# Nanobody variants against a DUF1841 domain-containing protein

The target is a DUF1841 domain-containing protein from Myxococcota, and the binder is a nanobody, numbered sequentially along its chain. Every structure and outcome here comes from computational prediction, and none is measured.

Target sequence: MTIKDYDVANPPSPEDWLAMDEGARIEAVREAHERTRSPTGQNAIAHATIHVIVESRLAEGHTAVVSAYDRFRAAGIDRHTTIHALASVVTRHIMAVLEQQAAFDQDAADRDFETLDPAAFRRKR

Starting design: QVKLEESGGGLVQAGGSLRLSCAASGSTKSILIMGWFRQAPGKEREFVADIRLSEGNTYYADSVKGRFTIYRDNYKNTVYLQMNSLKPEDTAVYYCNAFRLLSLRSYWGQGTQVTVSS

The predicted pose of the binder on its target:
Amino acid sequence: MTIKDYDVANPPSPEDWLAMDEGARIEAVREAHERTRSPTGQNAIAHATIHVIVESRLAEGHTAVVSAYDRFRAAGIDRHTTIHALASVVTRHIMAVLEQQAAFDQDAADRDFETLDPAAFRRKR
Amino acid sequence: QVKLEESGGGLVQAGGSLRLSCAASGSTKSILIMGWFRQAPGKEREFVADIRLSEGNTYYADSVKGRFTIYRDNYKNTVYLQMNSLKPEDTAVYYCNAFRLLSLRSYWGQGTQVTVSS
């Protein structure tokens, strides 16, 4: 996959994504956000990094993440919003590691993915 | 795939010192945090100290502040925990922990026993 071709609505195959160097994944997402002028908050690299984590978990077939993704898509939530919803779980657990001096807890993160509610993301226009 | 090897534990008298070492090998690029947790018998594993590898910031549990120091050797992907003024309540198995951001995974060492006798 070339950096200029990344599109959140039409991602590369899992095989192509996982074959990319991790730095290249971050840059591809950062450039895609800039190209579309997507909101990234105050730190475009940090935002892109969280996005990459979600995409990589999906490409690897991580059960809880894939299940949440499929639930959102089946509820009619667009892919970009779905990725952001999954990213909110990732961000919460990264912040726990950073701010609360906690080791990363995969089981807790998986439970949060499993309970993530598409209805909370559907009511906005 | 990160492997962590701890060393430096042992038996020491109260008031004494020990230095723990943790060497990381494998996919060590993108490790964001390396640090130490400990677990005494019958207690939950608790945070001791960590170092944020990008900026070098260090953080300590209140119970060890001023007595323990964490620092790193970038050439060997190794972190150290210098433990001074040891107390019997510091007795625990000490585990090295590394958090690799892009894989969203924690890695743990096998643990090294620290025993502080009174």

The starting design leans mainly on its CDR3 loop. Its Phe99, Leu101 and Leu104 cover a hydrophobic, largely helical target surface that includes Ile53, Val90, Ile94, Val97 and Phe104, while its Leu102 lies against the target's Glu22 and Ile26. Arg52 in CDR2 meets the target's Leu98, and the framework's Phe37, Phe47 and Trp108 rest on the target loop from Gln101 to Ala103.

Each variant mutates the template, meaning the best design so far, and is compared with it.

1. Mutating leucine 102 to glycine and serine 106 to proline is predicted to be very damaging. The variant has no reliable docked position. Glycine removes the side chain that lay against the target's Glu22 and Ile26, while proline restricts the backbone and cannot donate serine's hydrogen bond to the target's Phe104 backbone. Either could be responsible.

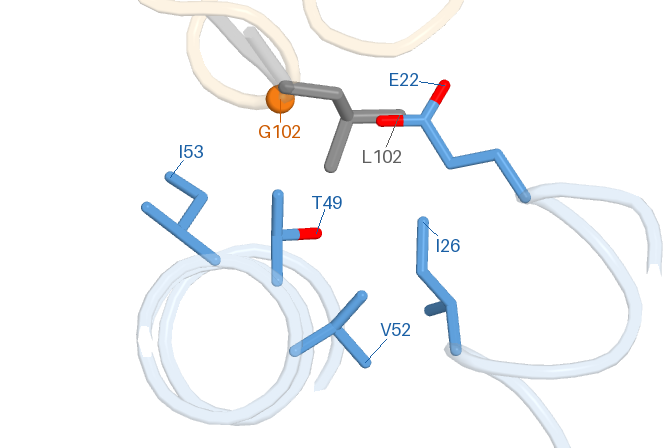
Leucine 102 to glycine, with the old side chain gray, the new residue orange, and target residues including Glu22 and Ile26 blue. The close-ups each come from a single predicted structure, whose polar contacts are dashed; the text counts only contacts that most of the models share.

2. With serine 30 to isoleucine and phenylalanine 99 to aspartate, the design ranks lower. Position 30 contributes little contact in either form. Asp99 hydrogen-bonds to the target's Phe104 backbone but gives up the ring's packing on target Val97, and the binder's Leu101 trades target Thr49 and Ile53 for Val97 and Phe104. A charge probably suits this hydrophobic surface poorly.

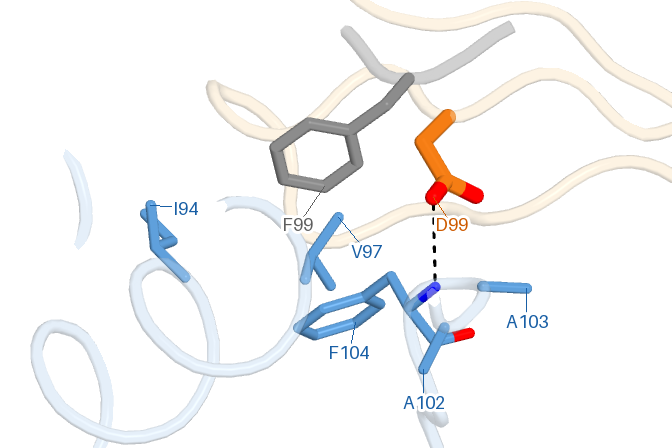
Phenylalanine 99 to aspartate, near target Ile94, Val97 and Phe104.

3. Changing serine 103 to lysine is predicted to boost binding. The residue keeps its backbone hydrogen bond to the target's Arg57, and its long, positive side chain adds a salt bridge to target Glu60. That charge pairing is the likely source of the gain. The variant becomes the template.

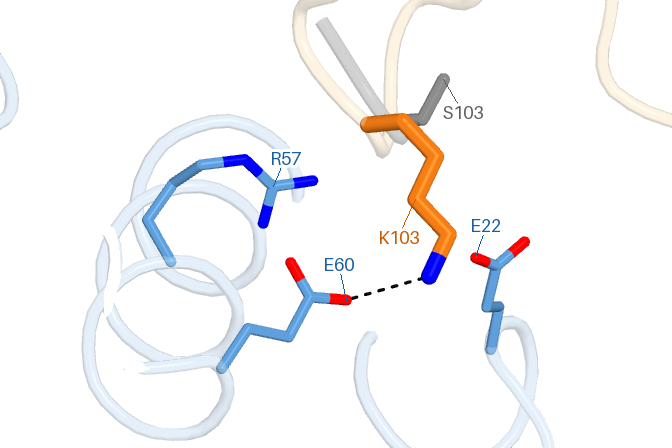
Serine 103 to lysine, with target Glu22, Arg57 and Glu60.

4. The variant carrying asparagine 97 to threonine and leucine 104 to isoleucine ranks far lower. It cannot be placed on the target with confidence. Asn97 only grazes the target's Ala103, whereas Leu104 sits among target Ile53, Val90, Ile94 and Phe104. Isoleucine branches closer to the backbone and may fit there badly, although Thr97 could also disturb the base of CDR3.

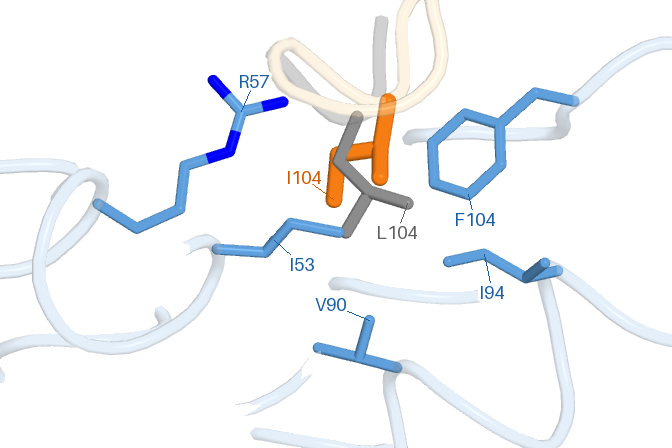
Leucine 104 to isoleucine, among target Ile53, Val90, Ile94 and Phe104.

5. Combining tyrosine 59 to serine with leucine 102 to methionine gives a design predicted to bind better. Tyr59 hardly reaches the target's Gln101, but the smaller serine hydrogen-bonds to it, as does the backbone of the binder's Tyr60. Flexible Met102 stays on target Glu22 and exchanges Ile26 for Val52 and Ile53. The binder's Leu32 and Phe37 also pick up target Leu98 and Ala102, respectively. Either mutation may help, and both enter the template.

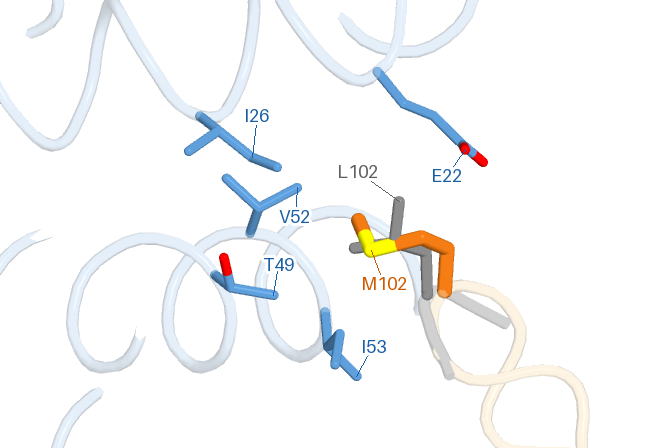
Leucine 102 to methionine, near target Glu22, Ile26, Val52 and Ile53.

6. Together, arginine 52 to serine and arginine 105 to threonine are predicted to diminish binding. Serine is too short to keep arginine's packing on the target's Leu98, and the binder's Met102 loses its backbone hydrogen bond to target Arg57. Position 105 is marginal to the interface before and after, so position 52 is the likelier cause.

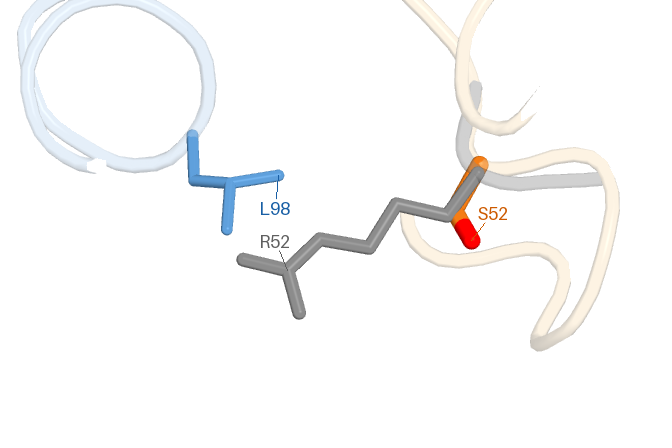
Arginine 52 to serine, beside target Leu98.

7. Leucine 101 to proline, paired with lysine 103 to histidine, is predicted to be tolerated, with little change in rank. Proline keeps the target's Ile94 but lets go of Ile53. Histidine replaces the salt bridge to target Glu60 with a hydrogen bond to Glu22, and removes a positive charge that sat close to target Arg57. Losses and gains may cancel, and the template stays.

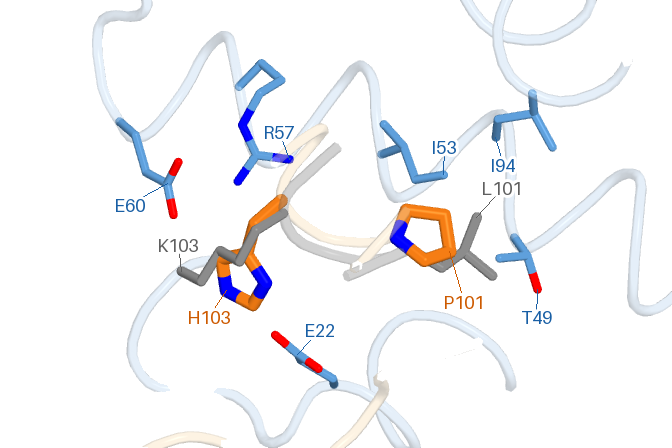
Lysine 103 to histidine and leucine 101 to proline, with target Glu22, Ile53, Arg57, Glu60 and Ile94.

8. With arginine 52 to tyrosine and leucine 104 to methionine, the design is predicted to bind worse. Tyrosine still packs against the target's Leu98 and hydrogen-bonds to its backbone. Methionine retains most of leucine's partners but misses target Ile94, suggesting a less snug fit. The hydrogen bonds from binder Ser59 to target Gln101 and binder Met102 to target Arg57 also disappear. The two mutations' effects cannot be separated.

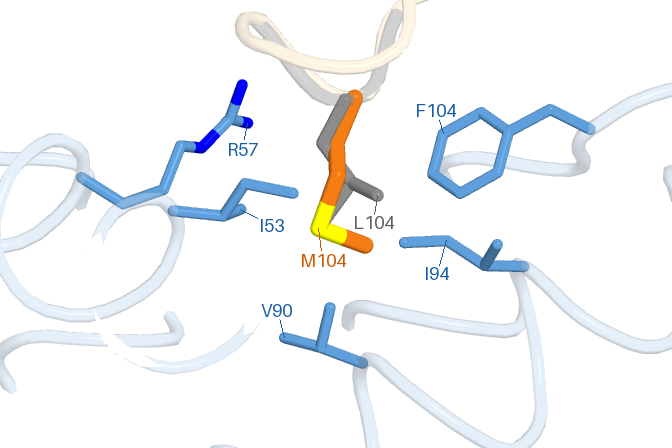
Leucine 104 to methionine, among target Ile53, Val90, Ile94 and Phe104.

9. Changing serine 59 to tyrosine and serine 106 to asparagine ranks the design lower. Asn106 adds packing on the target's Ala103 and a hydrogen bond to its Phe104 backbone. However, restoring the bulky tyrosine coincides with losing the hydrogen bonds from binder positions 59 and 60 to target Gln101, along with the other contacts gained by binder Leu32 and Phe37 in variant 5. This suggests that a small residue at 59 lets this face sit closer.

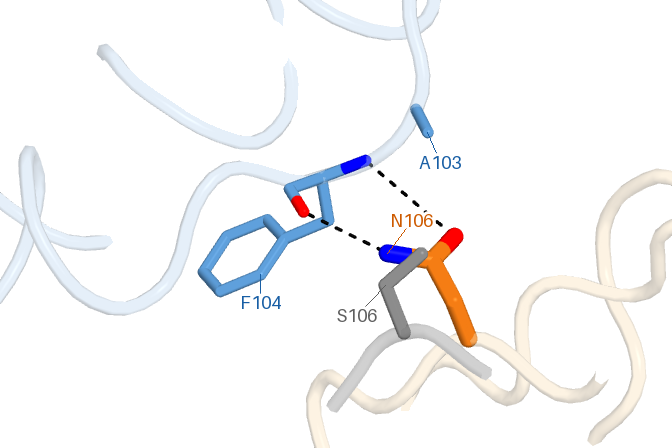
Serine 106 to asparagine, beside target Ala103 and Phe104.

10. The pair methionine 102 to aspartate and arginine 105 to tryptophan is predicted to be damaging. Trp105 finds the target's Gln106, but Asp102 gives up methionine's packing on target Glu22, Val52 and Ile53 and the backbone hydrogen bond to Arg57. A short acid is plausibly a poor match for hydrophobic side chains with a glutamate next to them.

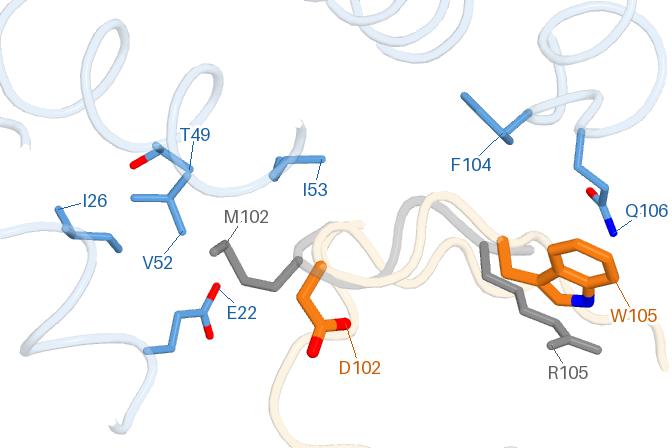
Methionine 102 to aspartate and arginine 105 to tryptophan, with target Glu22, Val52, Ile53 and Gln106.

11. Methionine 102 to leucine with serine 106 to aspartate ranks far lower. Leu102 returns to the target's Glu22 and Ile26, here without the backbone bond to Arg57. Asp106 hydrogen-bonds to the target's Phe104 backbone but moves its packing from that residue to Ala103, and binder Ser59 loses target Gln101. Since earlier templates carry Leu102, the new charge is the stronger suspect, though the contacts do not explain so large a drop.

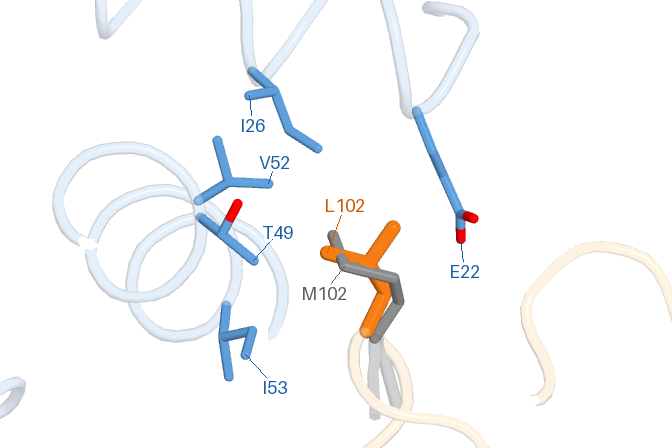
Methionine 102 to leucine, near target Glu22, Ile26, Val52 and Ile53.

12. Introducing asparagine 97 to serine and phenylalanine 99 to tyrosine is predicted to diminish binding sharply. The nanobody shifts on the target. Tyr99 keeps target Ile94 and Val97 but loses Phe104, while binder Phe37 and Ser59 detach from the target's loop. The added hydroxyl may be hard to bury. Yet both variants that replace Asn97 fare very poorly, so it may matter structurally despite its scant contact.

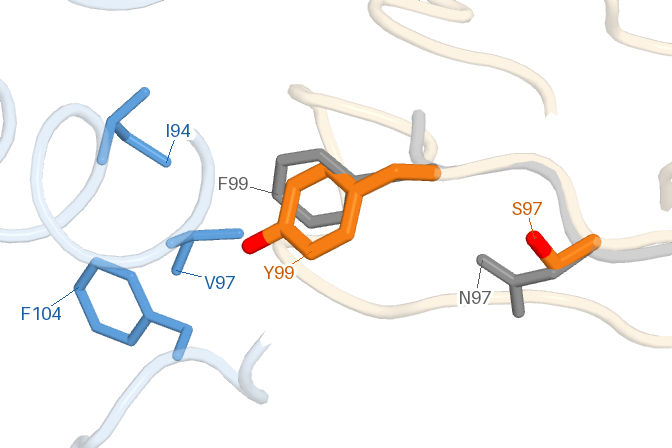
Phenylalanine 99 to tyrosine and asparagine 97 to serine, with the old binder laid onto the new pose near target Ile94, Val97 and Phe104.

13. Methionine 102 to leucine, combined with leucine 104 to tryptophan, is predicted to be advantageous. The large indole ring keeps all of Leu104's partners and adds the target's Arg57, His93 and Ala109. Leu102 lies on target Glu22 and Ile26, with the backbone bond to Arg57 intact. The binder's Lys103 moves its salt bridge from target Glu60 to Glu22, away from the like charge of Arg57. Fuller packing by tryptophan is the likeliest explanation, though it is not tested alone. Both mutations join the template.

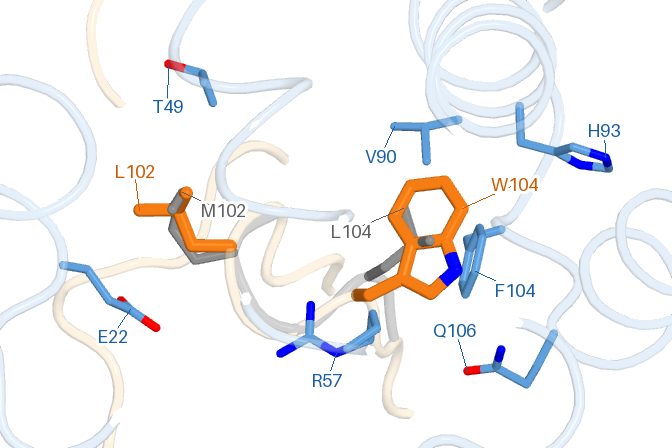
Leucine 104 to tryptophan and methionine 102 to leucine, with target Glu22, Arg57, Val90, His93 and Phe104.

14. With arginine 52 to valine and tryptophan 104 to glutamate, the nanobody is predicted to bind far worse. No dependable binding pose emerges. Glutamate would put a charge into the mostly hydrophobic pocket that tryptophan fills. Valine cannot reproduce Arg52's hydrogen bond to the target's Leu98 backbone, or the salt bridge it makes to target Glu99 in this template. Both losses may contribute.

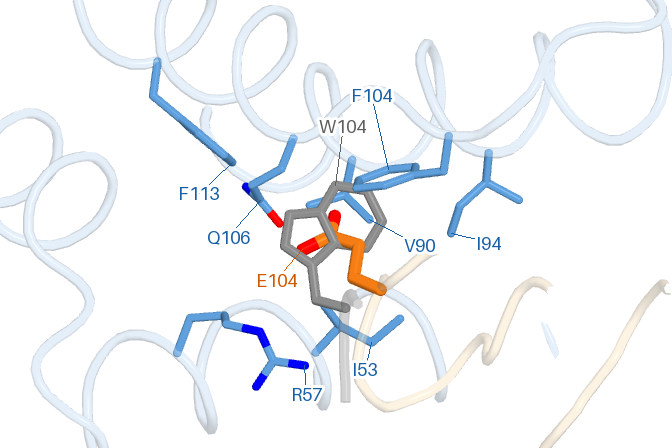
Tryptophan 104 to glutamate, among target Ile53, Arg57, Val90, Ile94 and Phe104.

15. A variant with arginine 52 to phenylalanine and lysine 103 to tyrosine ranks far lower. Phe52 preserves only the packing on the target's Leu98, and Tyr103 replaces the salt bridge to target Glu22 with a hydrogen bond. Binder Ser59 and Tyr60 also release target Gln101. Removing both positive charges from beside target glutamates probably costs more than the rings return.

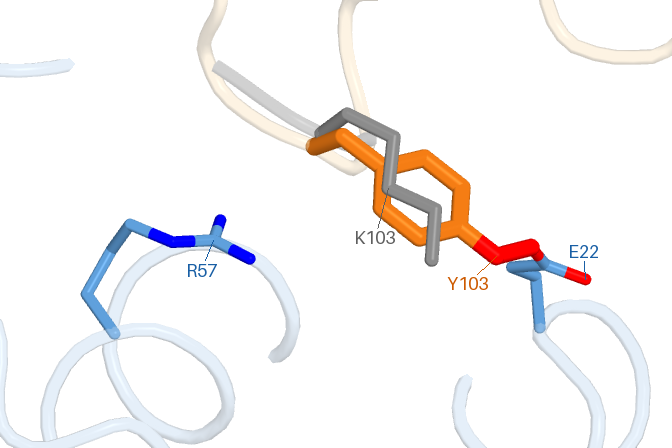
Lysine 103 to tyrosine, with target Glu22 and Arg57.

The best design overall is variant 13, which ranks far higher than the start and has a confidently predicted interface. It carries tyrosine 59 to serine, serine 103 to lysine and leucine 104 to tryptophan, with position 102 back at leucine.

Final design: QVKLEESGGGLVQAGGSLRLSCAASGSTKSILIMGWFRQAPGKEREFVADIRLSEGNTSYADSVKGRFTIYRDNYKNTVYLQMNSLKPEDTAVYYCNAFRLLKWRSYWGQGTQVTVSS

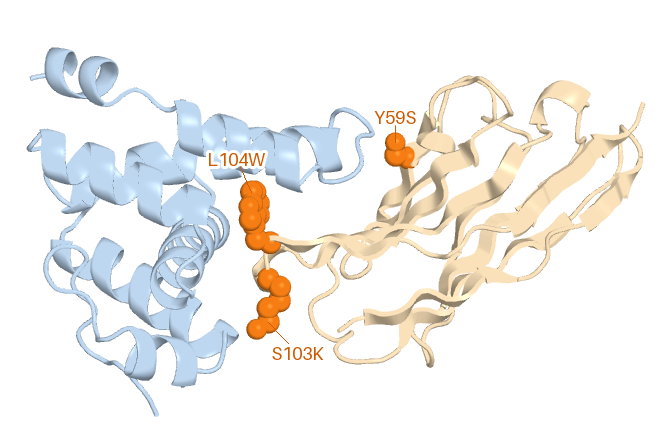
The final complex, with the target pale blue, the binder pale orange and side chains that differ from the start as orange spheres.

For this target, the predictions favor a hydrophobic CDR3 core. Binder position 104 is best served by tryptophan, filling the pocket around target Ile53, Val90, His93, Ile94 and Phe104. Beside it, they favor phenylalanine at 99 and leucine or methionine at 102, while 101 appears more forgiving.

Around that core, they favor complementary polar groups on the binder: lysine at 103 for target Glu22 or Glu60, arginine at 52 for target Leu98 and Glu99, and a small serine at 59 for target Gln101. The framework aromatics and Ser106 complete the contact with the target's loop.

The predictions argue against acidic residues at binder positions 99, 102, 104 and 106, and against replacing Arg52, Asn97 or Ser106. These warnings rest on paired mutations, so each is less certain than the outcome of the variant it comes from.